A tyrosine on a loop of the target, with the nanobody's CDR2 gathered around it, was the most distinctive residue of this site. The target was a beta/gamma crystallin from an unclassified Hyphomicrobiales bacterium, and the sequence used may be only one domain of it. All structures and binding outcomes here came from computer prediction, not experiment.

Target sequence: MNRYCALALLLFVGSWPAQAGSPADQGFRKLTGPQIRMVLVGKTFTDETHFSNRYKADGTIDGFSMGKKILNTWRIVTDELCITNSFGELCYAVWKKGTDVQLVYKYSDITLYGSIK

Starting nanobody: QVQLQESGGGLVQAGGSLRLSCAASGSDFTIIIMGWYRQAPGKEREQVAGITSKGYTYYADSVKGRFTISRDNDTVYLQMNSLKPEDTAVYYCAAEAYPRDGGFDYIGYWGQGTQVTVSS

Predicted structure:
Amino acid sequence: MNRYCALALLLFVGSWPAQAGSPADQGFRKLTGPQIRMVLVGKTFTDETHFSNRYKADGTIDGFSMGKKILNTWRIVTDELCITNSFGELCYAVWKKGTDVQLVYKYSDITLYGSIK
Amino acid sequence: QVQLQESGGGLVQAGGSLRLSCAASGSDFTIIIMGWYRQAPGKEREQVAGITSKGYTYYADSVKGRFTISRDNDTVYLQMNSLKPEDTAVYYCAAEAYPRDGGFDYIGYWGQGTQVTVSS
Repeated sequence: MNRYCALALLLFVGSWPAQAGSPADQGFRKLTGPQIRMVLVGKTFTDETHFSNRYKADGTIDGFSMGKKILNTWRIVTDELCITNSFGELCYAVWKKGTDVQLVYKYSDITLYGSIK
Repeated sequence: QVQLQESGGGLVQAGGSLRLSCAASGSDFTIIIMGWYRQAPGKEREQVAGITSKGYTYYADSVKGRFTISRDNDTVYLQMNSLKPEDTAVYYCAAEAYPRDGGFDYIGYWGQGTQVTVSS
């Protein structure tokens, strides 16, 4: 097997057990509202393949999702990141481990995975 | 894409009941919220009830205790009891969904609407 086959196996490991445990079980720490602001302002949240979103100090998000430009806004409410798009506002707990970040909407099983760059 | 198909509207006497259904279909999406909105003539569209994929529910104050939202997979139901003439409206199914392939932004979808008319 060549190195590309080994890299493909590592990519499958990257789809790994989010199902096996909570963010805390994976070593993530939940951020407070002030910590969310410090981590995100001036930074880009991205999964390198499907979205890339820059968080600006003025409360705007510039970026792309699924190849389309998005123009969302953000704010901090208590200890959650609230993001508004054309349909409304959803609020997420923010979990961080190193540069890795998960946005968790507690009313569903959806978790948005990515890293801060 | 998500398609939403409503059914169950109609004409009913005050005090009566109706059950609305909405089936979601399509591929490559994860629905996180489904719900019902209504629009009476000359009024703005208002949220009536919603349910998340974990079963958390929301109801407008005007329908609490009379309406019950429930969900079975990608089909949502609205049981409407003790109907009043002021419940007369077009009822729209709505869904909010993330693309399963890792998209960041959720997308909202609307049904075509089903008429509910409550007569005295």

Numbering runs sequentially along each chain, with no antibody scheme. The loop tyrosine was target Tyr107, touched by binder Thr52, Lys54 and Tyr56, and Lys54 also formed a salt bridge with target Asp109. In CDR3, binder Phe104 sat in a largely hydrophobic pocket of the target's strands, lined by Phe45, Phe51, Asn53, Ile70, Ile83, Leu103 and Leu112. CDR1 lay against target Tyr105, Ser108 and Ile110. A script chose mutations in the binder, and each design was built on and compared with the baseline, the best design up to that point.

The first design changed glutamate 96 to leucine, aspartate 105 to glutamine and tyrosine 106 to tryptophan, all in CDR3, and was predicted to improve binding. Binder Gln105 kept the hydrogen bond to target Asn72 and reached Ile70, giving up bonds to Ser65 and Asn85. Binder Trp106 held on to target Asn85 and Leu90, and traded a bond to the Gly88 backbone for packing against Ile83 and Glu89. Position 96 still only grazed the target. Less charge and a broader ring may have suited this partly hydrophobic surface, though no single mutation could be credited. All three entered the baseline.

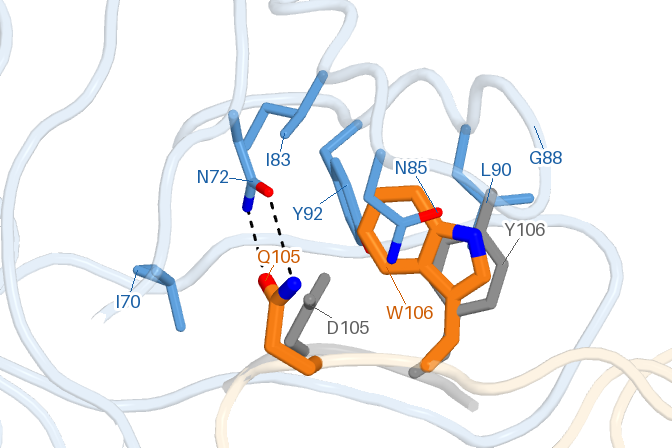
Tyrosine 106 to tryptophan and aspartate 105 to glutamine, with old side chains in gray, new ones in orange and target residues, including Asn72, Asn85 and Leu90, in blue. Each close-up shows one of several predicted models, with close polar atoms joined by dashes; the discussion ignores those that don't recur across predictions.

With isoleucine 107 to tyrosine alone, in CDR3, predicted affinity rose. Both side chains rested on target Phe87, but an aromatic ring probably made a better partner for that loop phenylalanine. Binder Leu96 also settled against Phe87, and binder Lys54 gained a backbone hydrogen bond with the target's own Tyr107, while some other contacts lapsed. The tyrosine was carried forward.

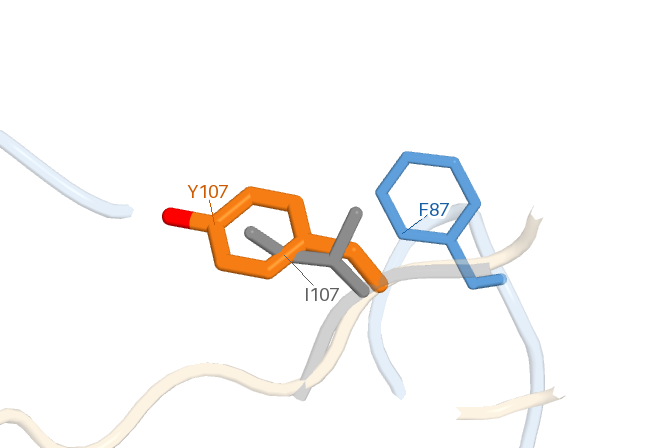
Isoleucine 107 to tyrosine beside target Phe87.

Isoleucine 33 to leucine in CDR1, with phenylalanine 104 to methionine and glycine 108 to histidine in CDR3, was predicted to impair binding severely. Binder Met104 stayed in the pocket but no longer reached target Asn53 or Ile83, suggesting that a slim, flexible chain filled it less well than a ring. Binder His108 met target Phe87, and position 33 lost its slight touch on target Tyr105. The pose shifted and the salt bridge broke. The baseline stood.

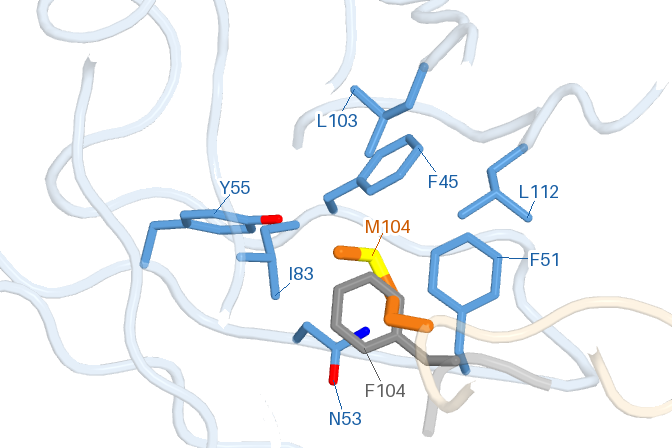
Phenylalanine 104 to methionine among target Phe45, Phe51, Asn53, Ile83 and Leu112.

Predicted affinity fell sharply for threonine 30 to glycine in CDR1, combined with threonine 52 to isoleucine and serine 53 to glutamate in CDR2. No reliable pose emerged, so only the old contacts offered clues. Binder Thr30 had leaned on target Ile110, and binder Thr52 had hydrogen bonded to the backbone of target Tyr107, which an isoleucine side chain cannot do. The glutamate may also have brought a like charge too near target Asp109.

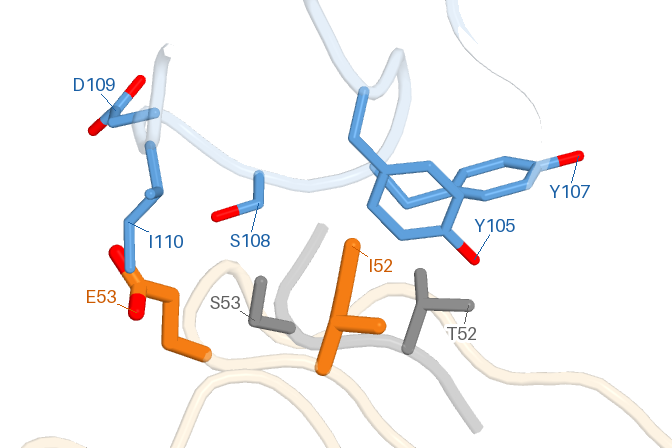
Threonine 52 to isoleucine and serine 53 to glutamate near target Tyr107, Ser108 and Asp109.

Another design combined lysine 54 to glycine and tyrosine 56 to phenylalanine in CDR2 with glutamine 105 to leucine in CDR3. It was predicted to impair binding greatly, and the complex could not be modelled with confidence. Glycine removed the side chain that had lain along target Tyr107 and Ser108 and paired with Asp109, while leucine could not replace the hydrogen bond to target Asn72. Either loss could have outweighed the missing hydroxyl at binder position 56.

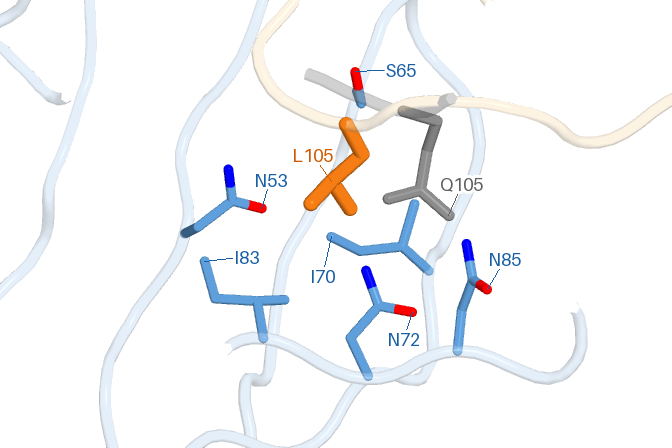
Glutamine 105 to leucine near target Ile70, Asn72 and Asn85.

For threonine 30 to valine in CDR1, with aspartate 101 to tyrosine and tyrosine 107 to arginine in CDR3, predicted affinity fell. Binder Val30 kept the contact with target Ile110, and binder Tyr101 exchanged packing on target Met66 for a backbone bond to His50. Binder Arg107 still lay on target Phe87, but binder Leu96 came away from it. Weaker packing around that phenylalanine was one plausible cause.

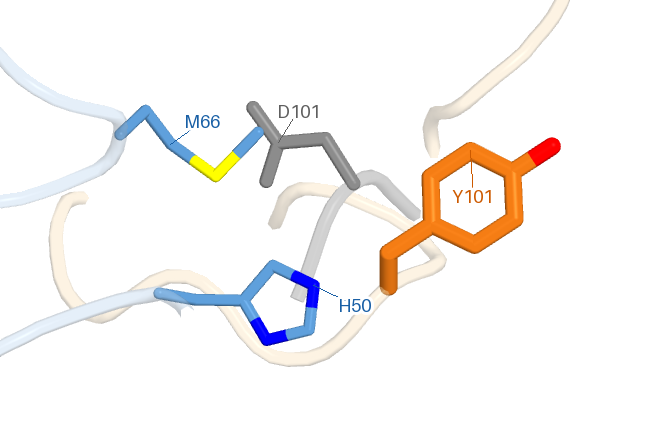
Aspartate 101 to tyrosine beside target His50 and Met66.

Threonine 52 to isoleucine in CDR2 was next paired with aspartate 101 to threonine and glycine 108 to arginine in CDR3, and predicted affinity dropped steeply. The binder found no dependable placement. It again lacked the hydroxyl that had bonded to the backbone of target Tyr107. The CDR3 mutations also altered the residue resting on target Met66 and put a long, charged chain near Phe87, so the cause stayed open.

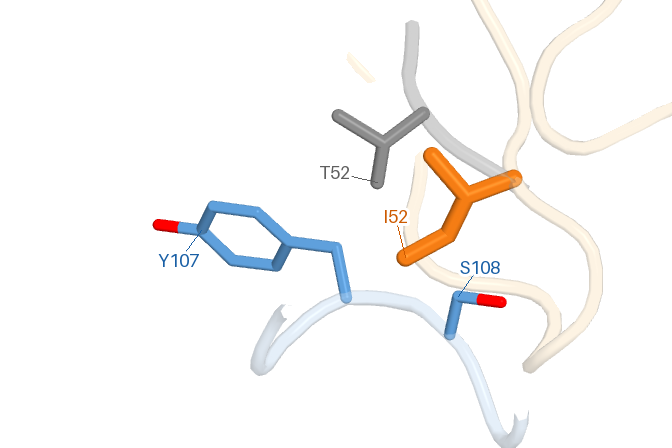
Threonine 52 to isoleucine beside target Tyr107 and Ser108.

Serine 53 to arginine in CDR2, together with glycine 103 to proline and glycine 108 to phenylalanine in CDR3, was predicted to impair binding heavily. The original residues had all only brushed the target, and the new pose was too uncertain to read. Added bulk may have crowded the interface, or proline may have restricted the backbone just before binder Phe104.

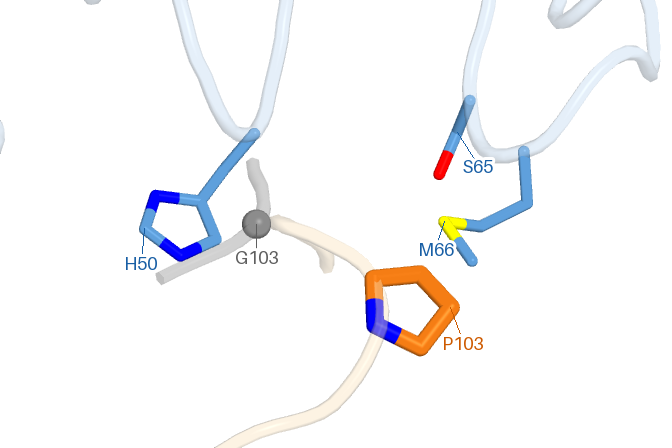
Glycine 103 to proline near target His50, Ser65 and Met66.

On its own, glycine 103 to phenylalanine in CDR3 lowered predicted affinity. The new ring packed against target His50 and Met66, which the glycine had merely skirted. However, binder Asp101 lost Met66, and binder Phe104 lost its backbone bond to target Ser65 and its contact with Leu103, while picking up Ile70. The extra packing seemed to come at the cost of how Phe104 sat in the pocket.

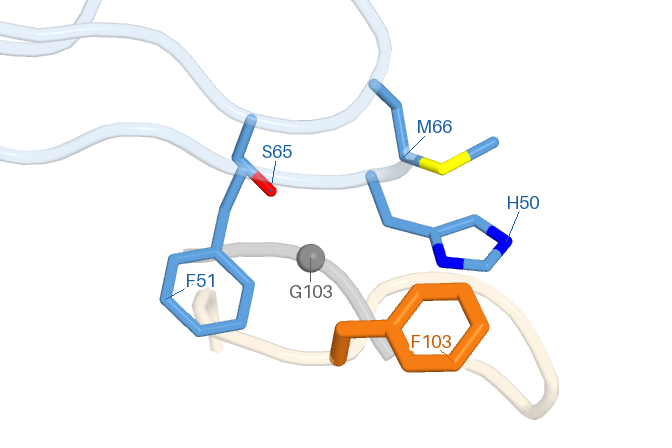
Glycine 103 to phenylalanine beside target His50, Phe51, Ser65 and Met66.

A design with isoleucine 32 to leucine in CDR1, plus glycine 103 to lysine and tryptophan 106 to phenylalanine in CDR3, showed a large fall in predicted affinity. It gave no trustworthy pose. Binder Ile32 had touched target Tyr105, and binder Trp106 had offered target Asn85 a side-chain hydrogen bond that phenylalanine cannot make. Lysine also added bulk and charge at the pocket's edge.

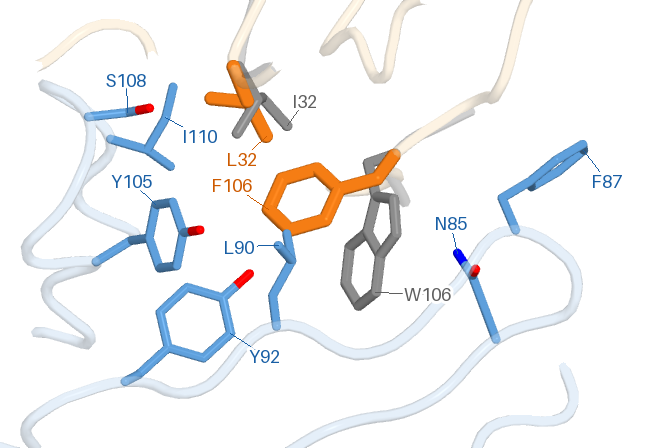
Tryptophan 106 to phenylalanine and isoleucine 32 to leucine, laid onto the baseline pose near target Asn85, Leu90 and Tyr105.

Serine 53 to leucine in CDR2, with glycine 103 to leucine and phenylalanine 104 to leucine in CDR3, was predicted to impair binding badly. Binder Leu53 gained packing on target Ser108, and binder Leu103 on target His50 and Met66. Binder Leu104 kept the hydrophobic pocket contacts but lost target Asn53 and the backbone bond to Ser65. As with phenylalanine at 103, a side chain there coincided with losing that bond, although the smaller residue at 104 may also have mattered.

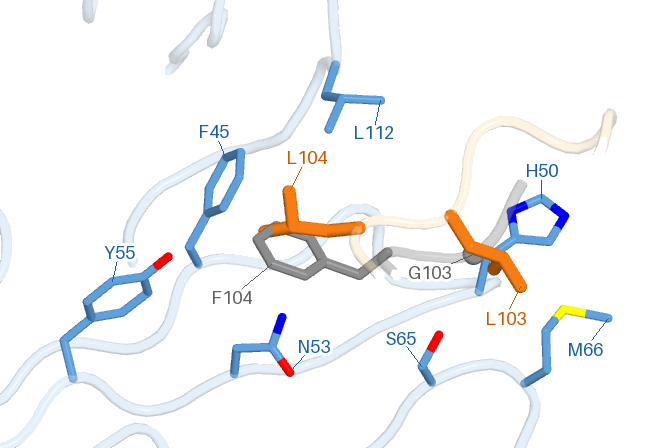
Phenylalanine 104 to leucine and glycine 103 to leucine among target Phe45, His50, Asn53, Ser65 and Met66.

Predicted affinity fell with the single CDR3 mutation glycine 102 to serine. The glycine had lightly touched target Asp47, His50, Phe51 and Met66. Serine gained a backbone hydrogen bond to target Ser65, while binder Lys54, over in CDR2, lost its salt bridge. The local contacts did not explain the result, and the loop may have depended on glycine's flexibility.

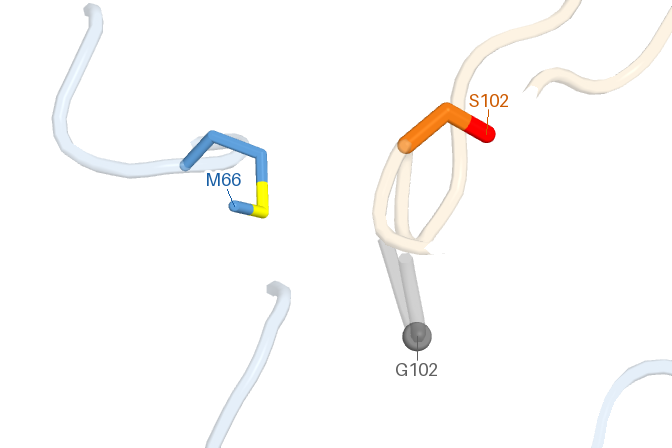
Glycine 102 to serine near target Met66, with the baseline binder laid onto the new pose.

Tyrosine 56 to isoleucine in CDR2, glycine 103 to threonine and tryptophan 106 to lysine in CDR3 together sent predicted affinity far down. No credible pose was found. The binder had given up one ring against target Tyr107 and another against Ile83, Asn85 and Leu90, and had gained a branched side chain beside Phe104. Any of these could have been responsible.

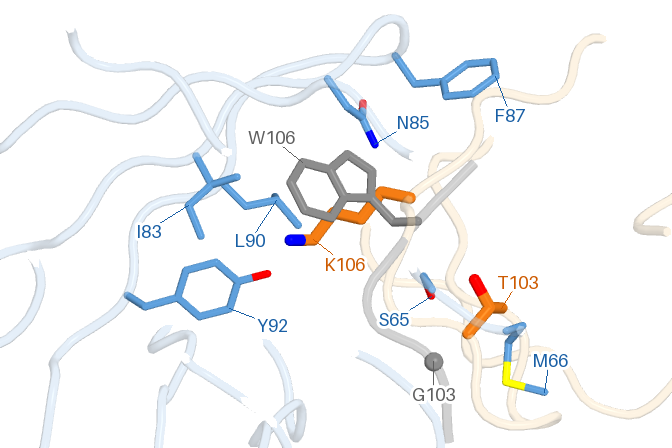
Tryptophan 106 to lysine and glycine 103 to threonine, laid onto the baseline pose near target Met66, Asn85 and Leu90.

Combining threonine 52 to isoleucine and tyrosine 56 to tryptophan in CDR2 with aspartate 101 to tryptophan in CDR3 was predicted to impair binding strongly. Binder Ile52 still touched target Tyr107 but made no hydrogen bond, and binder Trp56 left that tyrosine for target Phe12. Binder Lys54 lost its bonds to the backbone of target Lys106 and Tyr107, while binder Trp101 swapped target Met66 for a backbone bond to His50. CDR2 appeared to have loosened its hold on the target loop.

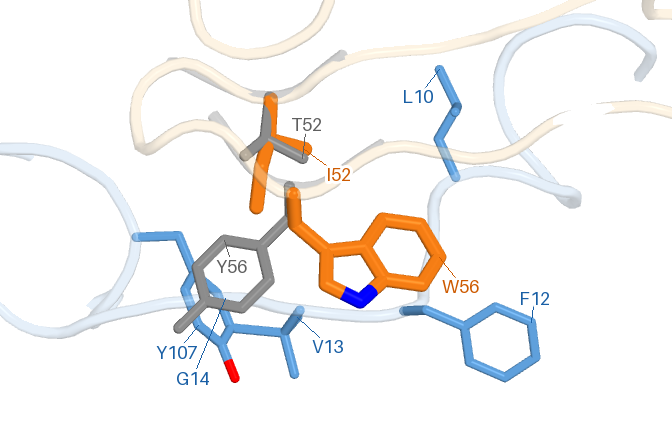
Threonine 52 to isoleucine and tyrosine 56 to tryptophan near target Phe12 and Tyr107, with the baseline binder laid onto the new pose.

Isoleucine 32 to phenylalanine, alone in CDR1, was predicted to impair binding. The ring kept target Tyr105 and added Leu90 and Ile110. Yet binder Thr30 lost Ile110, and binder Lys54 lost both its salt bridge and its backbone bond with target Tyr107. The larger side chain may have nudged the neighbouring CDR2 out of place.

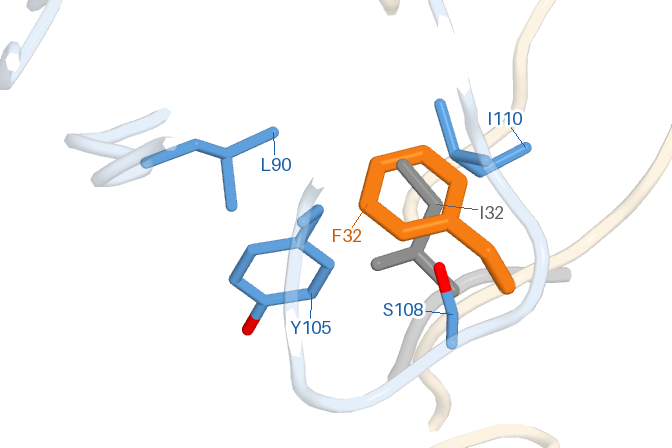
Isoleucine 32 to phenylalanine among target Leu90, Tyr105, Ser108 and Ile110.

With tyrosine 56 to arginine in CDR2, and glycine 102 to leucine and tyrosine 107 to leucine in CDR3, predicted affinity fell a long way. The modelled arrangement was unreliable. The mutations removed the rings that had met target Tyr107 and Phe87, and replaced a glycine where even serine had been unfavourable, so several causes were plausible.

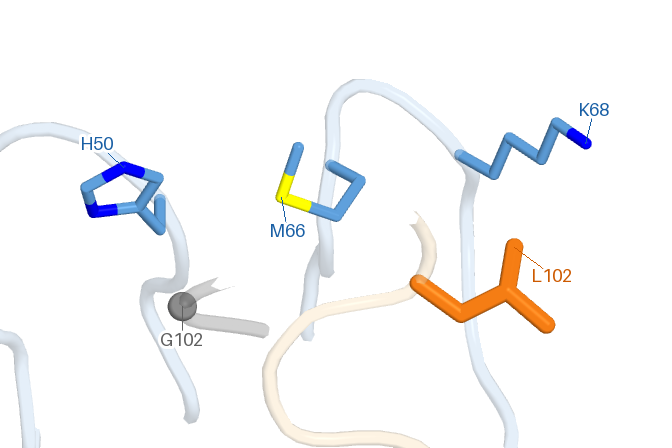
Glycine 102 to leucine, laid onto the baseline pose near target His50, Met66 and Lys68.

Glycine 102 to glutamate, phenylalanine 104 to leucine and tyrosine 107 to arginine, all in CDR3, were predicted to impair binding markedly. Binder Leu104 kept only target Phe45, Phe51 and Leu112, suggesting an underfilled pocket. The backbone bond to target Ser65 now came from binder Glu102 instead of position 104, and binder Arg107 remained on target Phe87. The baseline was still the second design.

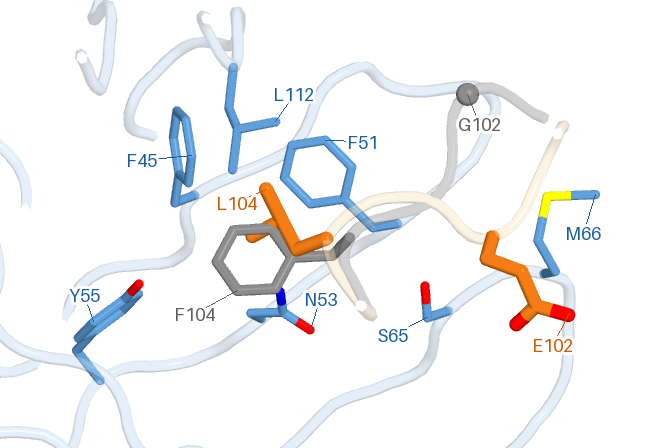
Phenylalanine 104 to leucine and glycine 102 to glutamate among target Phe45, Phe51, Ser65 and Leu112.

For serine 53 to threonine in CDR2, with leucine 96 to arginine and tyrosine 98 to phenylalanine in CDR3, predicted affinity rose. Binder Thr53 made a hydrogen bond to target Ser108, which the serine had only approached. Binder Arg96 traded packing on target Phe87 for a bond to the Glu89 backbone, and binder Phe98 added target Leu90 to Ile110 and Leu112. Binder Ile32 moved from target Tyr105 to Leu90 and Ser108, and binder Ile33 took up Tyr105. New polar bonds and closer hydrophobic packing may both have helped, but their shares could not be separated. All three mutations were kept.

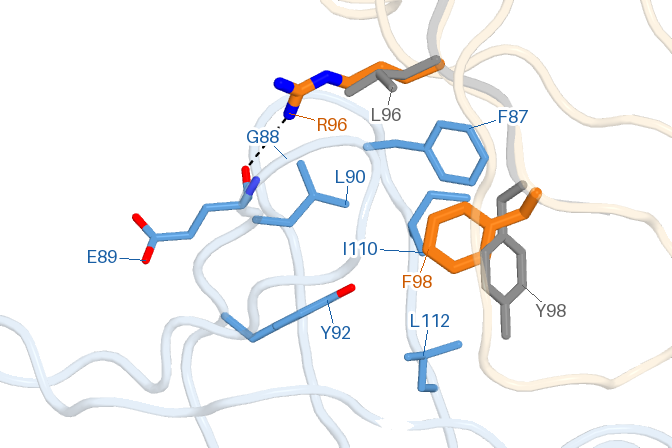
Tyrosine 98 to phenylalanine and leucine 96 to arginine near target Phe87, Glu89, Leu90 and Ile110.

That design was the best overall, with a confidently modelled interface and a predicted affinity far above that of the start. It differed from the starting nanobody at Thr53, Arg96, Phe98, Gln105, Trp106 and Tyr107.

Final nanobody: QVQLQESGGGLVQAGGSLRLSCAASGSDFTIIIMGWYRQAPGKEREQVAGITTKGYTYYADSVKGRFTISRDNDTVYLQMNSLKPEDTAVYYCAARAFPRDGGFQWYGYWGQGTQVTVSS

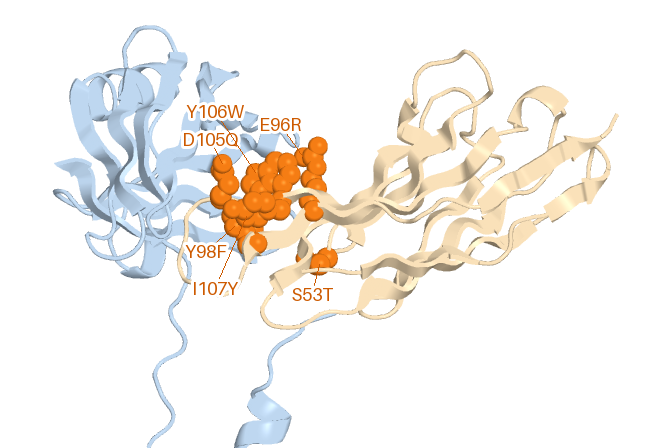
The final complex, with the target in pale blue, the binder in pale orange and side chains that differ from the start as orange spheres.

The predictions favoured aromatic side chains along CDR3: phenylalanine at binder position 104 for the pocket around target Phe45 and Phe51, tryptophan at 106 across target Asn85 and Leu90, tyrosine at 107 against target Phe87, and phenylalanine at 98 on target Leu90, Ile110 and Leu112. Binder Gln105 and Arg96 supplied hydrogen bonds to target Asn72 and the Glu89 backbone. Of the gains, only the tyrosine at 107 was tested alone.

At the target loop from Lys106 to Ser108 and the adjoining Asp109, the predictions favoured small hydroxyl side chains at binder positions 52 and 53, lysine at 54 for the salt bridge, and tyrosine at 56. Single mutations argued against replacing binder Gly102 or Gly103 and against a ring in place of Ile32, even when new contacts formed. Evidence from combined mutations also argued against a non-aromatic residue at binder position 104, isoleucine at 52, and bulk at 101 or 108.